Interviewer: The target is an AIG2 family protein from Bacteroidota, with this sequence: MTNLQDKVWYACYGSNILEERFLCYIKGGQPKGAKTTYEGCRNKTLPADNEDFYISSELYFAKESNNWDNGGVAFVRTLFEPQASTIGRIYLVTKGQLIDIARQETNTKTELTIDFDKAINDSSYILKRPSWYGNLLYLGRQNEYPIFTLTNENDLQPFTKPNKNYIKTISKGIKEAHNFDDKTIFEYLKTKGGIKDNYTDQELIEIINE

The starting minibinder is: MTDEELEKVVLEYAEEYPGSNPPTWLMKMLKENGPEEFKEALAGMTIQEFNKKYDSMTVKELIEELKKIREKRK

Predicted starting complex, target first:
């Protein structure tokens, strides 16, 4: 029987790097400027910890999200890529909270069961099909706790242009979690599928500098 | 990098990240210290394949694996 109070790391690599946005998935609420109001977790206890973190799979943007003016949203590939250094943040939450985050990310209205031992063993555990974020991906352990993220089960094509506010939110999150300067964030984002061919350097710099 | 230098670096990272395992710190270690040849040997794996191999390695097993990778590339 899974103990839902056991702790796990949840890794974010998109807009939820920014803590104020992530906390809406925990406590409920509407992030500033967002169209969606999140119900939050059943357990509304704040994350016990958070840390900067790097994911060894490439960040890209795909799909067309109604929440972001039909712009692309962030995914990570399921391929291990030694040169990838996807900037993220991990939050120490309970297993019950991770289940409820996954319900919100997959728009699942019913109870969701996760076999965490199987998720660790297989590294990829499919929560819902079809779903944008229905692949629970195991990334290793930190401080004895397993690390999970949510992505697609496939490496999606085509890449799509994320909207300016989505990029700005990611940039703010990165600054908060990693204390990187604007130049570092620009060099990071400008190479990513969905941004690379859809923003000039000057457009991207202006979004990040805001 | 010599065998002794490689062993020293792996032990330093394992001590810096107690309670963590190779998938979380190995790439940081290789990026900061390691020759590019290890990156080529690790490339092309799925995350499942990488975790299956490295997730449960002891520090000693990892050192021996990295030495094997370096030997094959000479």
């Amino acid at each position: 029987m899974t103990n839902l109070q056991d702790k796990v790391w949840y890794a974010c690599y998109g807009s939820n790097i920014l803590e104020e946005r992530f906390l809406c998935y925990i406590k409920g609420g509407q992030p500033k400027g967002a169209k969606t109001t999140y119900e939050g977790c059943r357990n509304k206890t704040l994350p016990a910890d958070n840390e900067d973190f790097y994911i060894s799979s490439e960040l890209y943007f795909a799909k067309e999200s109604n929440n972001w003016d039909n712009g692309g949203v962030a995914f990570v590939r399921t391929l291990f890529e030694p040169q990838a250094s996807t900037i993220g943040r991990i939050y120490l939450v309970t297993k019950g909270q991770l289940i409820d985050i996954a319900r919100q990310e997959t728009n699942t209205k019913t109870e969701l069961t996760i076999d965490f031992d199987k998720a660790i063993n297989d590294s990829s555990y499919i929560l819902k099909r079809p779903s944008w974020y229905g692949n629970l991906l195991y990334l290793g352990r930190q401080n004895e706790y397993p690390i999970f993220t949510l992505t697609n089960e496939n490496d999606l094509q085509p890449f799509t242009k994320p909207n300016k506010n989505y990029i700005k939110t990611i940039s703010k999150g990165i600054k908060e979690a990693h204390n990187f300067d604007d130049k570092t964030i620009f060099e990071y984002l400008k190479t990513k599928g969905g941004i690379k061919d859809n923003y000039t350097d000057q457009e991207l710099i202006e979004i990040i500098n805001e | 990098m010599t065998d002794e230098e490689l062993e020293k670096v792996v032990l330093e990272y394992a001590e810096e990240y107690p309670g963590s395992n190779p998938p979380t710190w190995l790439m940081k270690m290789l990026k900061e210290n390691g020759p590019e040849e290890f990156k080529e040997a690790l490339a092309g794996m799925t995350i499942q394949e990488f975790n299956k191999k490295y997730d449960s390695m002891t520090v000693k097993e990892l050192i021996e694996e990295l030495k094997k990778i370096r030997e094959k590339r000479k």

Designer: Every structure and outcome here is a prediction, with no measured affinity behind it.

Interviewer: What happens when the binder takes asparagine 21 to serine and aspartate 55 to leucine?

Designer: Asn21 lies against the target's Arg141 and hydrogen-bonds to its backbone. Asp55 forms a salt bridge with that arginine and a hydrogen bond with the target's Tyr138. The variant is computed to be strongly unfavorable, and no reliable bound arrangement emerges. Leucine can supply neither of the aspartate's polar interactions, a plausible cause, though the mutations are not tested apart.

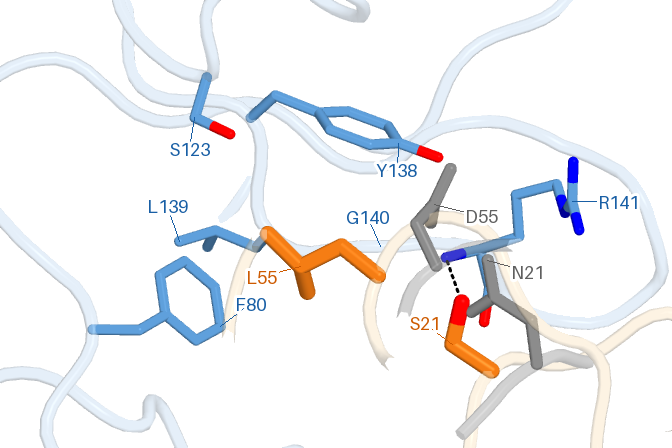
Aspartate 55 to leucine and asparagine 21 to serine near the target's Tyr138 and Arg141, with old side chains gray, new ones orange and target residues blue. Dashes in these pictures mark polar contacts in a single prediction; the text goes by what most predictions agree on, which may be fewer bonds.

Interviewer: Back on the starting design, what about glutamate 36 to glutamine with phenylalanine 50 to tyrosine?

Designer: Glu36 only grazes the target's Gln83, while Phe50, in binder helix 4, rests against the target's Phe80. This pair is computed to be strongly unfavorable too, leaving the binder's placement uncertain. The added hydroxyl may be hard to accommodate in a nonpolar contact.

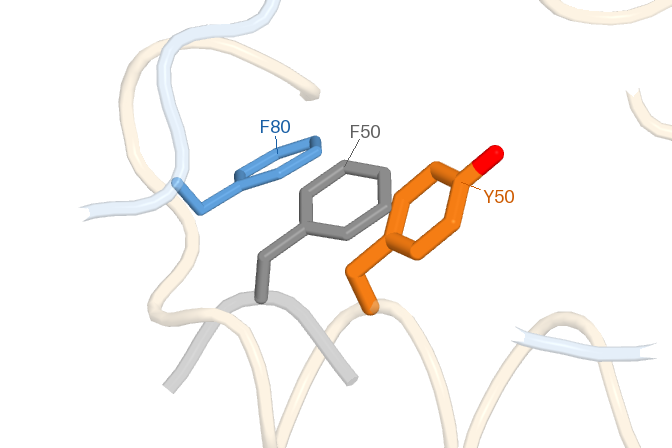
Phenylalanine 50 to tyrosine beside the target's Phe80.

Interviewer: And asparagine 51 to glutamine with aspartate 55 to threonine?

Designer: Asn51 hydrogen-bonds to the target's Ser123 and the backbone of Tyr138, a helical turn from Asp55 and its salt bridge. The result is computed to be strongly unfavorable, without a dependable model of the complex. Threonine is uncharged, so losing the partner for Arg141 is again a suspect. The starting design remains the running best.

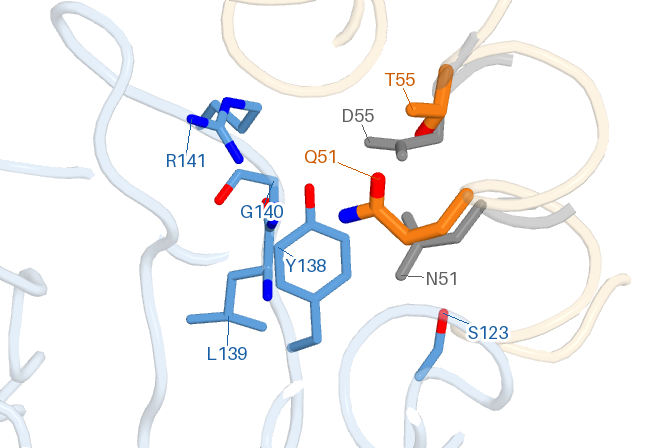
Asparagine 51 to glutamine and aspartate 55 to threonine near the target's Ser123, Tyr138 and Arg141.

Interviewer: Suppose we combine asparagine 21 to serine, methionine 27 to lysine, lysine 39 to glutamine and asparagine 51 to valine.

Designer: Asn21 and Asn51 make the hydrogen bonds I described. Met27, in helix 2, touches the target's Phe80 and Pro82, and Lys39, in helix 3, also meets Pro82. Together the mutations are computed to be favorable, and all enter the running best.

Ser21 keeps hold of Arg141 and adds a backbone-to-backbone hydrogen bond. Lys27 hydrogen-bonds to the target's Ser56 and the Ala84 backbone, and Gln39 to Gln83. Val51 nestles against Ser123, Tyr138 and Leu139, a patch that seems to suit a compact nonpolar group. No single mutation can take the credit, but serine is evidently acceptable at 21, which points further toward Asp55 in the first variant.

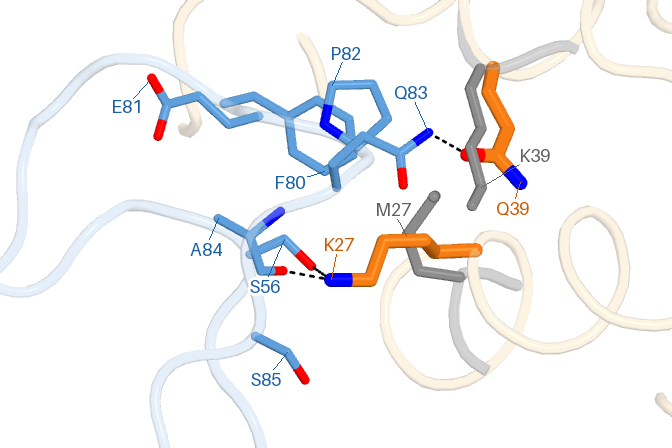
Methionine 27 to lysine and lysine 39 to glutamine near the target's Ser56, Pro82, Gln83 and Ala84.

Interviewer: How does the binder fare with glutamate 16 to lysine and tryptophan 25 to tyrosine?

Designer: Neither residue, in helices 1 and 2 respectively, has a lasting contact with the target. The variant is computed to be favorable and becomes the running best. The new side chains stay clear of the target too. Elsewhere, the binder's Pro23 meets Gly140 and Lys27 shifts its hydrogen bond from Ser56 to the Tyr54 backbone, but the contacts do not explain the gain.

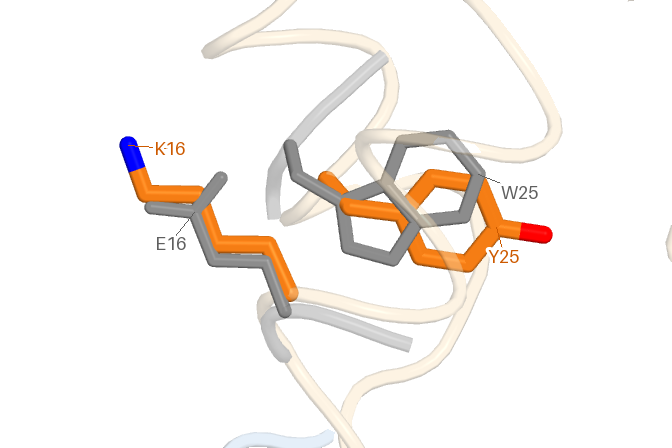
Glutamate 16 to lysine and tryptophan 25 to tyrosine, with no target residue close enough to draw.

Interviewer: What of glycine 19 to asparagine and isoleucine 47 to glutamine?

Designer: Gly19, in a loop, makes backbone hydrogen bonds with the target's Asn143 and Glu144. Ile47, in helix 4, bonds likewise to Thr78 and touches Ser57, Phe80 and Leu137. The change is computed to be neutral, so the running best stands. Asn19 adds side-chain contact with Asn143 and Glu144, while Gln47 trades the isoleucine's packing for Leu139. The backbone bonds all survive, which may be why little changes.

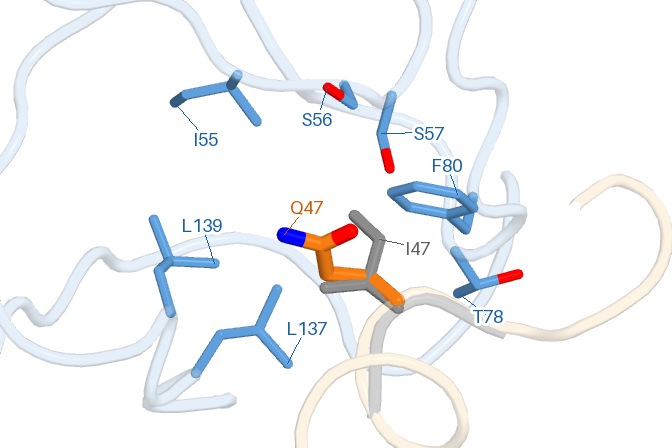
Isoleucine 47 to glutamine among the target's Ser57, Thr78, Phe80, Leu137 and Leu139.

Interviewer: Then consider serine 20 to lysine with isoleucine 47 to methionine.

Designer: Ser20 only brushes the target from Arg141 to Asn143, and Ile47 sits by Thr78 and Phe80. This variant is computed to be strongly unfavorable. Met47 keeps the Thr78 bond and the Phe80 contact, and Lys20 leans on Gln142. However, the binder's Gly19 loses its bond to Glu144, and Thr24 its bond to Arg141. Since position 47 accepted glutamine, I suspect the long lysine disturbs this loop.

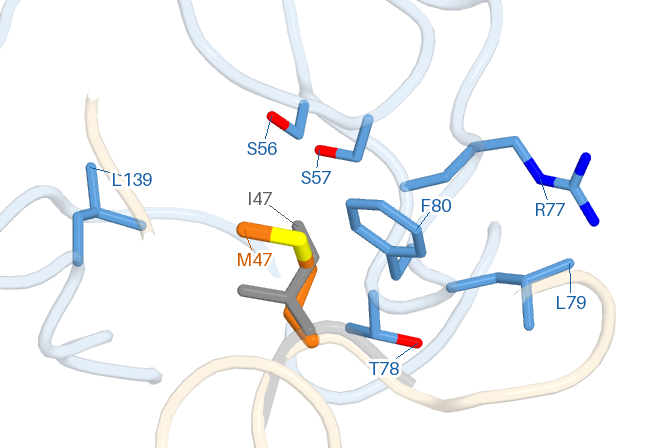
Isoleucine 47 to methionine near the target's Ser56, Ser57, Phe80 and Leu139.

Interviewer: How about glycine 19 to arginine and phenylalanine 50 to valine?

Designer: Gly19 holds the backbone of Asn143 and Glu144, and Phe50 meets the target's Phe80. The combination is computed to be strongly unfavorable and is dropped. Arg19 gains a salt bridge with Glu144 but loses the backbone bond to Asn143. Val50 still reaches Phe80, though a small side chain probably replaces an aromatic ring poorly. Either could be responsible, and a new salt bridge clearly guarantees nothing.

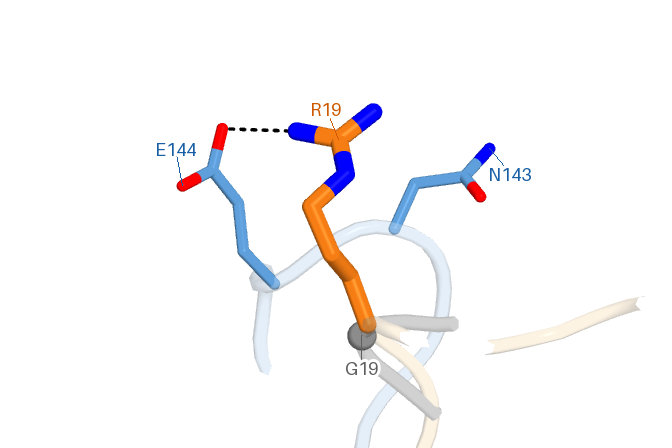
Glycine 19 to arginine beside the target's Asn143 and Glu144.

Interviewer: What do methionine 45 to leucine and valine 51 to leucine do?

Designer: Met45, in a loop, hydrogen-bonds backbone to backbone with the target's Phe80. Val51 fits against Ser123, Tyr138 and Leu139. These conservative-looking mutations are computed to be strongly unfavorable. Leu45 preserves the backbone bond, whereas Leu51 loses Ser123. Leucine may be too bulky at 51, although an effect from position 45 cannot be excluded.

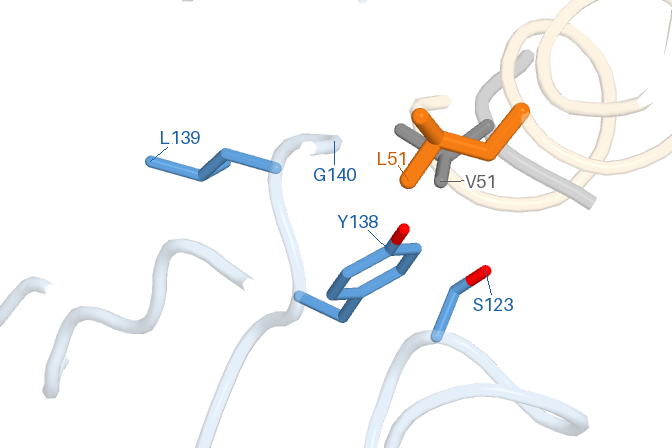
Valine 51 to leucine near the target's Ser123, Tyr138 and Leu139.

Interviewer: And threonine 24 to valine with lysine 60 to glutamate?

Designer: Thr24, in helix 2, touches the target's Gly140 and hydrogen-bonds to the Arg141 backbone. Lys60, in helix 5, has no stable target contact. The pair is computed to be favorable, giving a new running best. Val24 keeps the Gly140 contact without the hydrogen bond, Glu60 stays off the interface, and the binder's Lys27 now bonds to Ala84 and Ser85. A nonpolar group of threonine's shape may sit better over the glycine, but the charge reversal could also contribute.

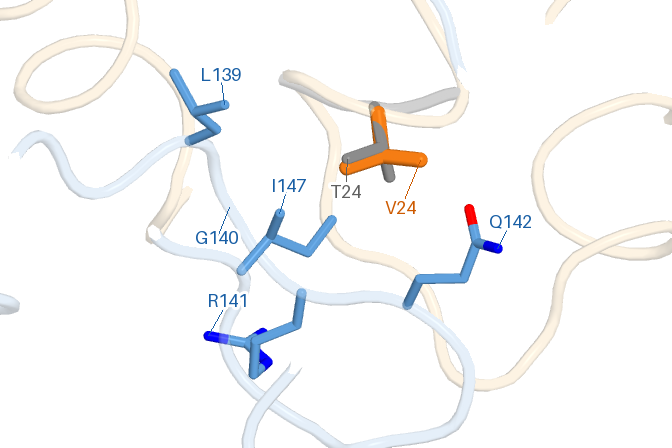
Threonine 24 to valine near the target's Gly140 and Arg141.

Interviewer: What follows from valine 9 to leucine and leucine 42 to methionine?

Designer: Val9, in helix 1, makes no persistent target contact. Leu42, in helix 3, lies against the target's Phe80 and Pro82. The effect is computed to be neutral, and neither mutation is kept. Leu9 remains off the interface. Met42 retains Phe80 but gives up Pro82, which the binder's Leu30 picks up, perhaps compensating.

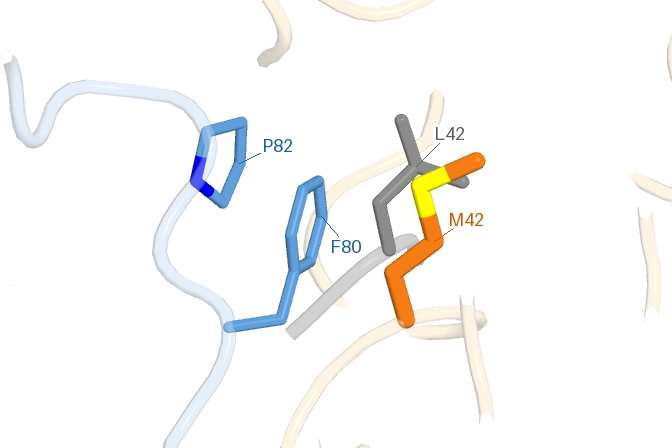
Leucine 42 to methionine beside the target's Phe80 and Pro82.

Interviewer: Take lysine 52 to glutamate with aspartate 55 to leucine.

Designer: Lys52 hydrogen-bonds through its backbone to the target's Ser123, and Asp55 still engages Tyr138 and Arg141. The variant is computed to be strongly unfavorable, with no trustworthy placement on the target. Glu52 might be repelled by the nearby target Asp122. Still, every replacement of Asp55 has ended this way, whatever its companion, which suggests the carboxylate matters.

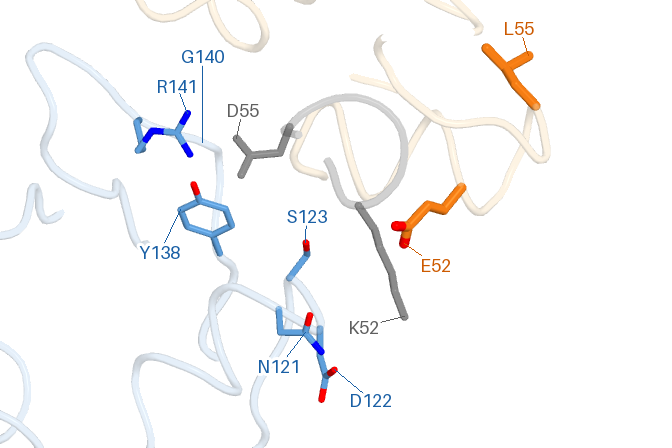
Aspartate 55 to leucine and lysine 52 to glutamate, overlaid on the earlier design's pose near the target's Asp122, Ser123, Tyr138 and Arg141.

Interviewer: What about lysine 27 to isoleucine, glutamine 39 to leucine, alanine 43 to isoleucine and lysine 52 to arginine?

Designer: Lys27 hydrogen-bonds to the target's Pro82, Ala84 and Ser85, Gln39 to Gln83, and Lys52 to Ser123. Ala43 hardly reaches Pro82. The set is computed to be neutral, leaving the running best in place. Ile27 settles against Phe80 and Pro82, Ile43 against Pro82, and Arg52 against Asp122 and Ser123, while Leu39 makes only glancing contact. Added packing seems to offset the lost hydrogen bonds.

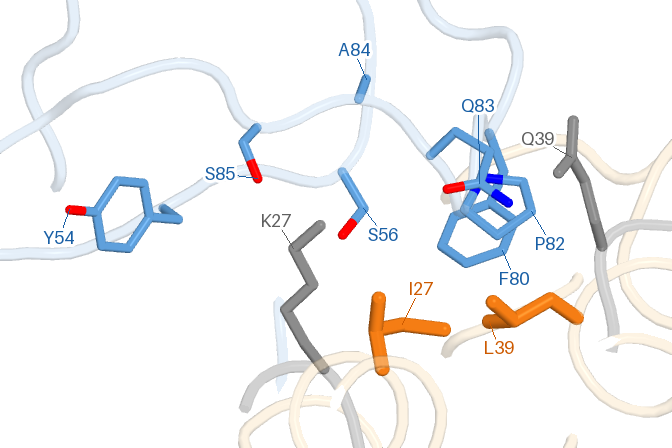
Lysine 27 to isoleucine and glutamine 39 to leucine near the target's Phe80, Pro82 and Gln83.

Interviewer: How do glutamine 48 to methionine and valine 51 to alanine turn out?

Designer: Gln48 hydrogen-bonds to the backbone of the target's Asp122 and touches Ser123 and Ser124. Val51 occupies the patch by Tyr138. They are computed to be unfavorable and are left out. Met48 extends to Thr78 and Leu137 but loses the hydrogen bond, and Ala51 scarcely reaches Ser123 and Tyr138. Both losses could count, and alanine may underfill a space that leucine seems to crowd.

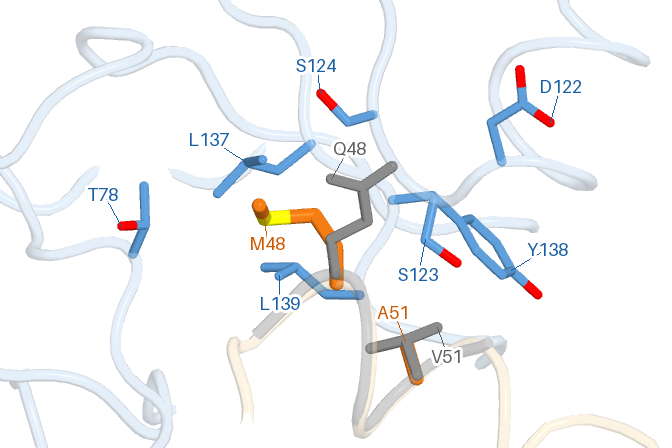
Glutamine 48 to methionine and valine 51 to alanine near the target's Asp122, Ser123, Leu137 and Tyr138.

Interviewer: And lysine 27 to methionine with glutamine 39 to isoleucine?

Designer: Both old residues hydrogen-bond to the target loop running from Pro82 to Ser85. The exchange is computed to be neutral and is not carried forward. Met27 contacts Ser56, Phe80 and Pro82, Ile39 contacts Pro82 and Gln83, and the binder's Lys31 takes over bonding to Ser85. This loop appears to accept polar or nonpolar partners.

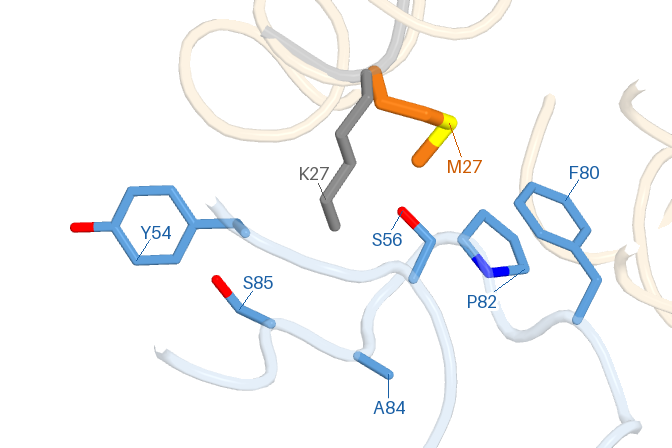
Lysine 27 to methionine near the target's Ser56, Phe80, Pro82 and Ser85.

Interviewer: What about phenylalanine 38 to leucine with leucine 42 to methionine?

Designer: Phe38, in helix 3, just skims the target's Pro82, while Leu42 touches it and Phe80. This also is computed to be neutral, and the running best is unchanged. Leu38 loses contact with the target, Met42 keeps only Phe80, and the binder's Leu30 joins it there. The nonpolar cluster seems able to rearrange at little cost.

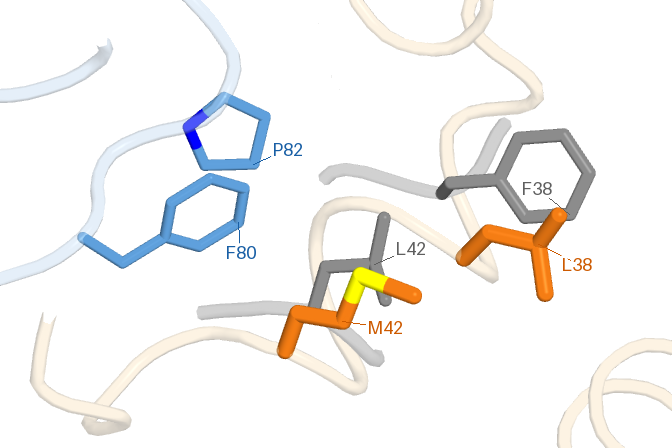
Leucine 42 to methionine and phenylalanine 38 to leucine near the target's Phe80 and Pro82.

Interviewer: Which design comes out best overall?

Designer: The one completed by threonine 24 to valine and lysine 60 to glutamate, which also carries Lys16, Ser21, Tyr25, Lys27, Gln39 and Val51. It is computed to be far more favorable than the start, with a confidently modelled interface. Its sequence is: MTDEELEKVVLEYAEKYPGSSPPVYLKKMLKENGPEEFQEALAGMTIQEFVKKYDSMTVEELIEELKKIREKRK

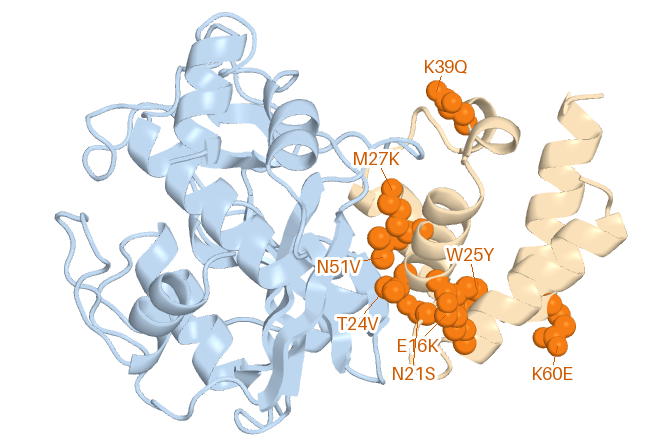
The final complex, with the target pale blue, the binder pale orange and side chains that differ from the start as orange spheres.

Interviewer: So what does this target want from a binder?

Designer: The predictions favor a binder whose helix 4 presents aspartate at 55 to the target's Arg141 and Tyr138, a valine-sized group at 51 by Leu139, phenylalanine at 50 against Phe80, and a hydrogen-bonding glutamine at 48 for Asp122. On either side, they favor backbone pairing: binder positions 45 and 47 with Phe80 and Thr78, and 19 and 21 with the stretch from Arg141 to Glu144, alongside valine at 24 over Gly140. Binder positions 27 and 39 accept polar or nonpolar side chains, and 42 takes leucine or methionine.

Since mutations always come in groups, the cautions are inferences. The predictions argue against removing the charge at 55, enlarging or shrinking the valine at 51, replacing Phe50, or putting long, positively charged side chains at 19 and 20.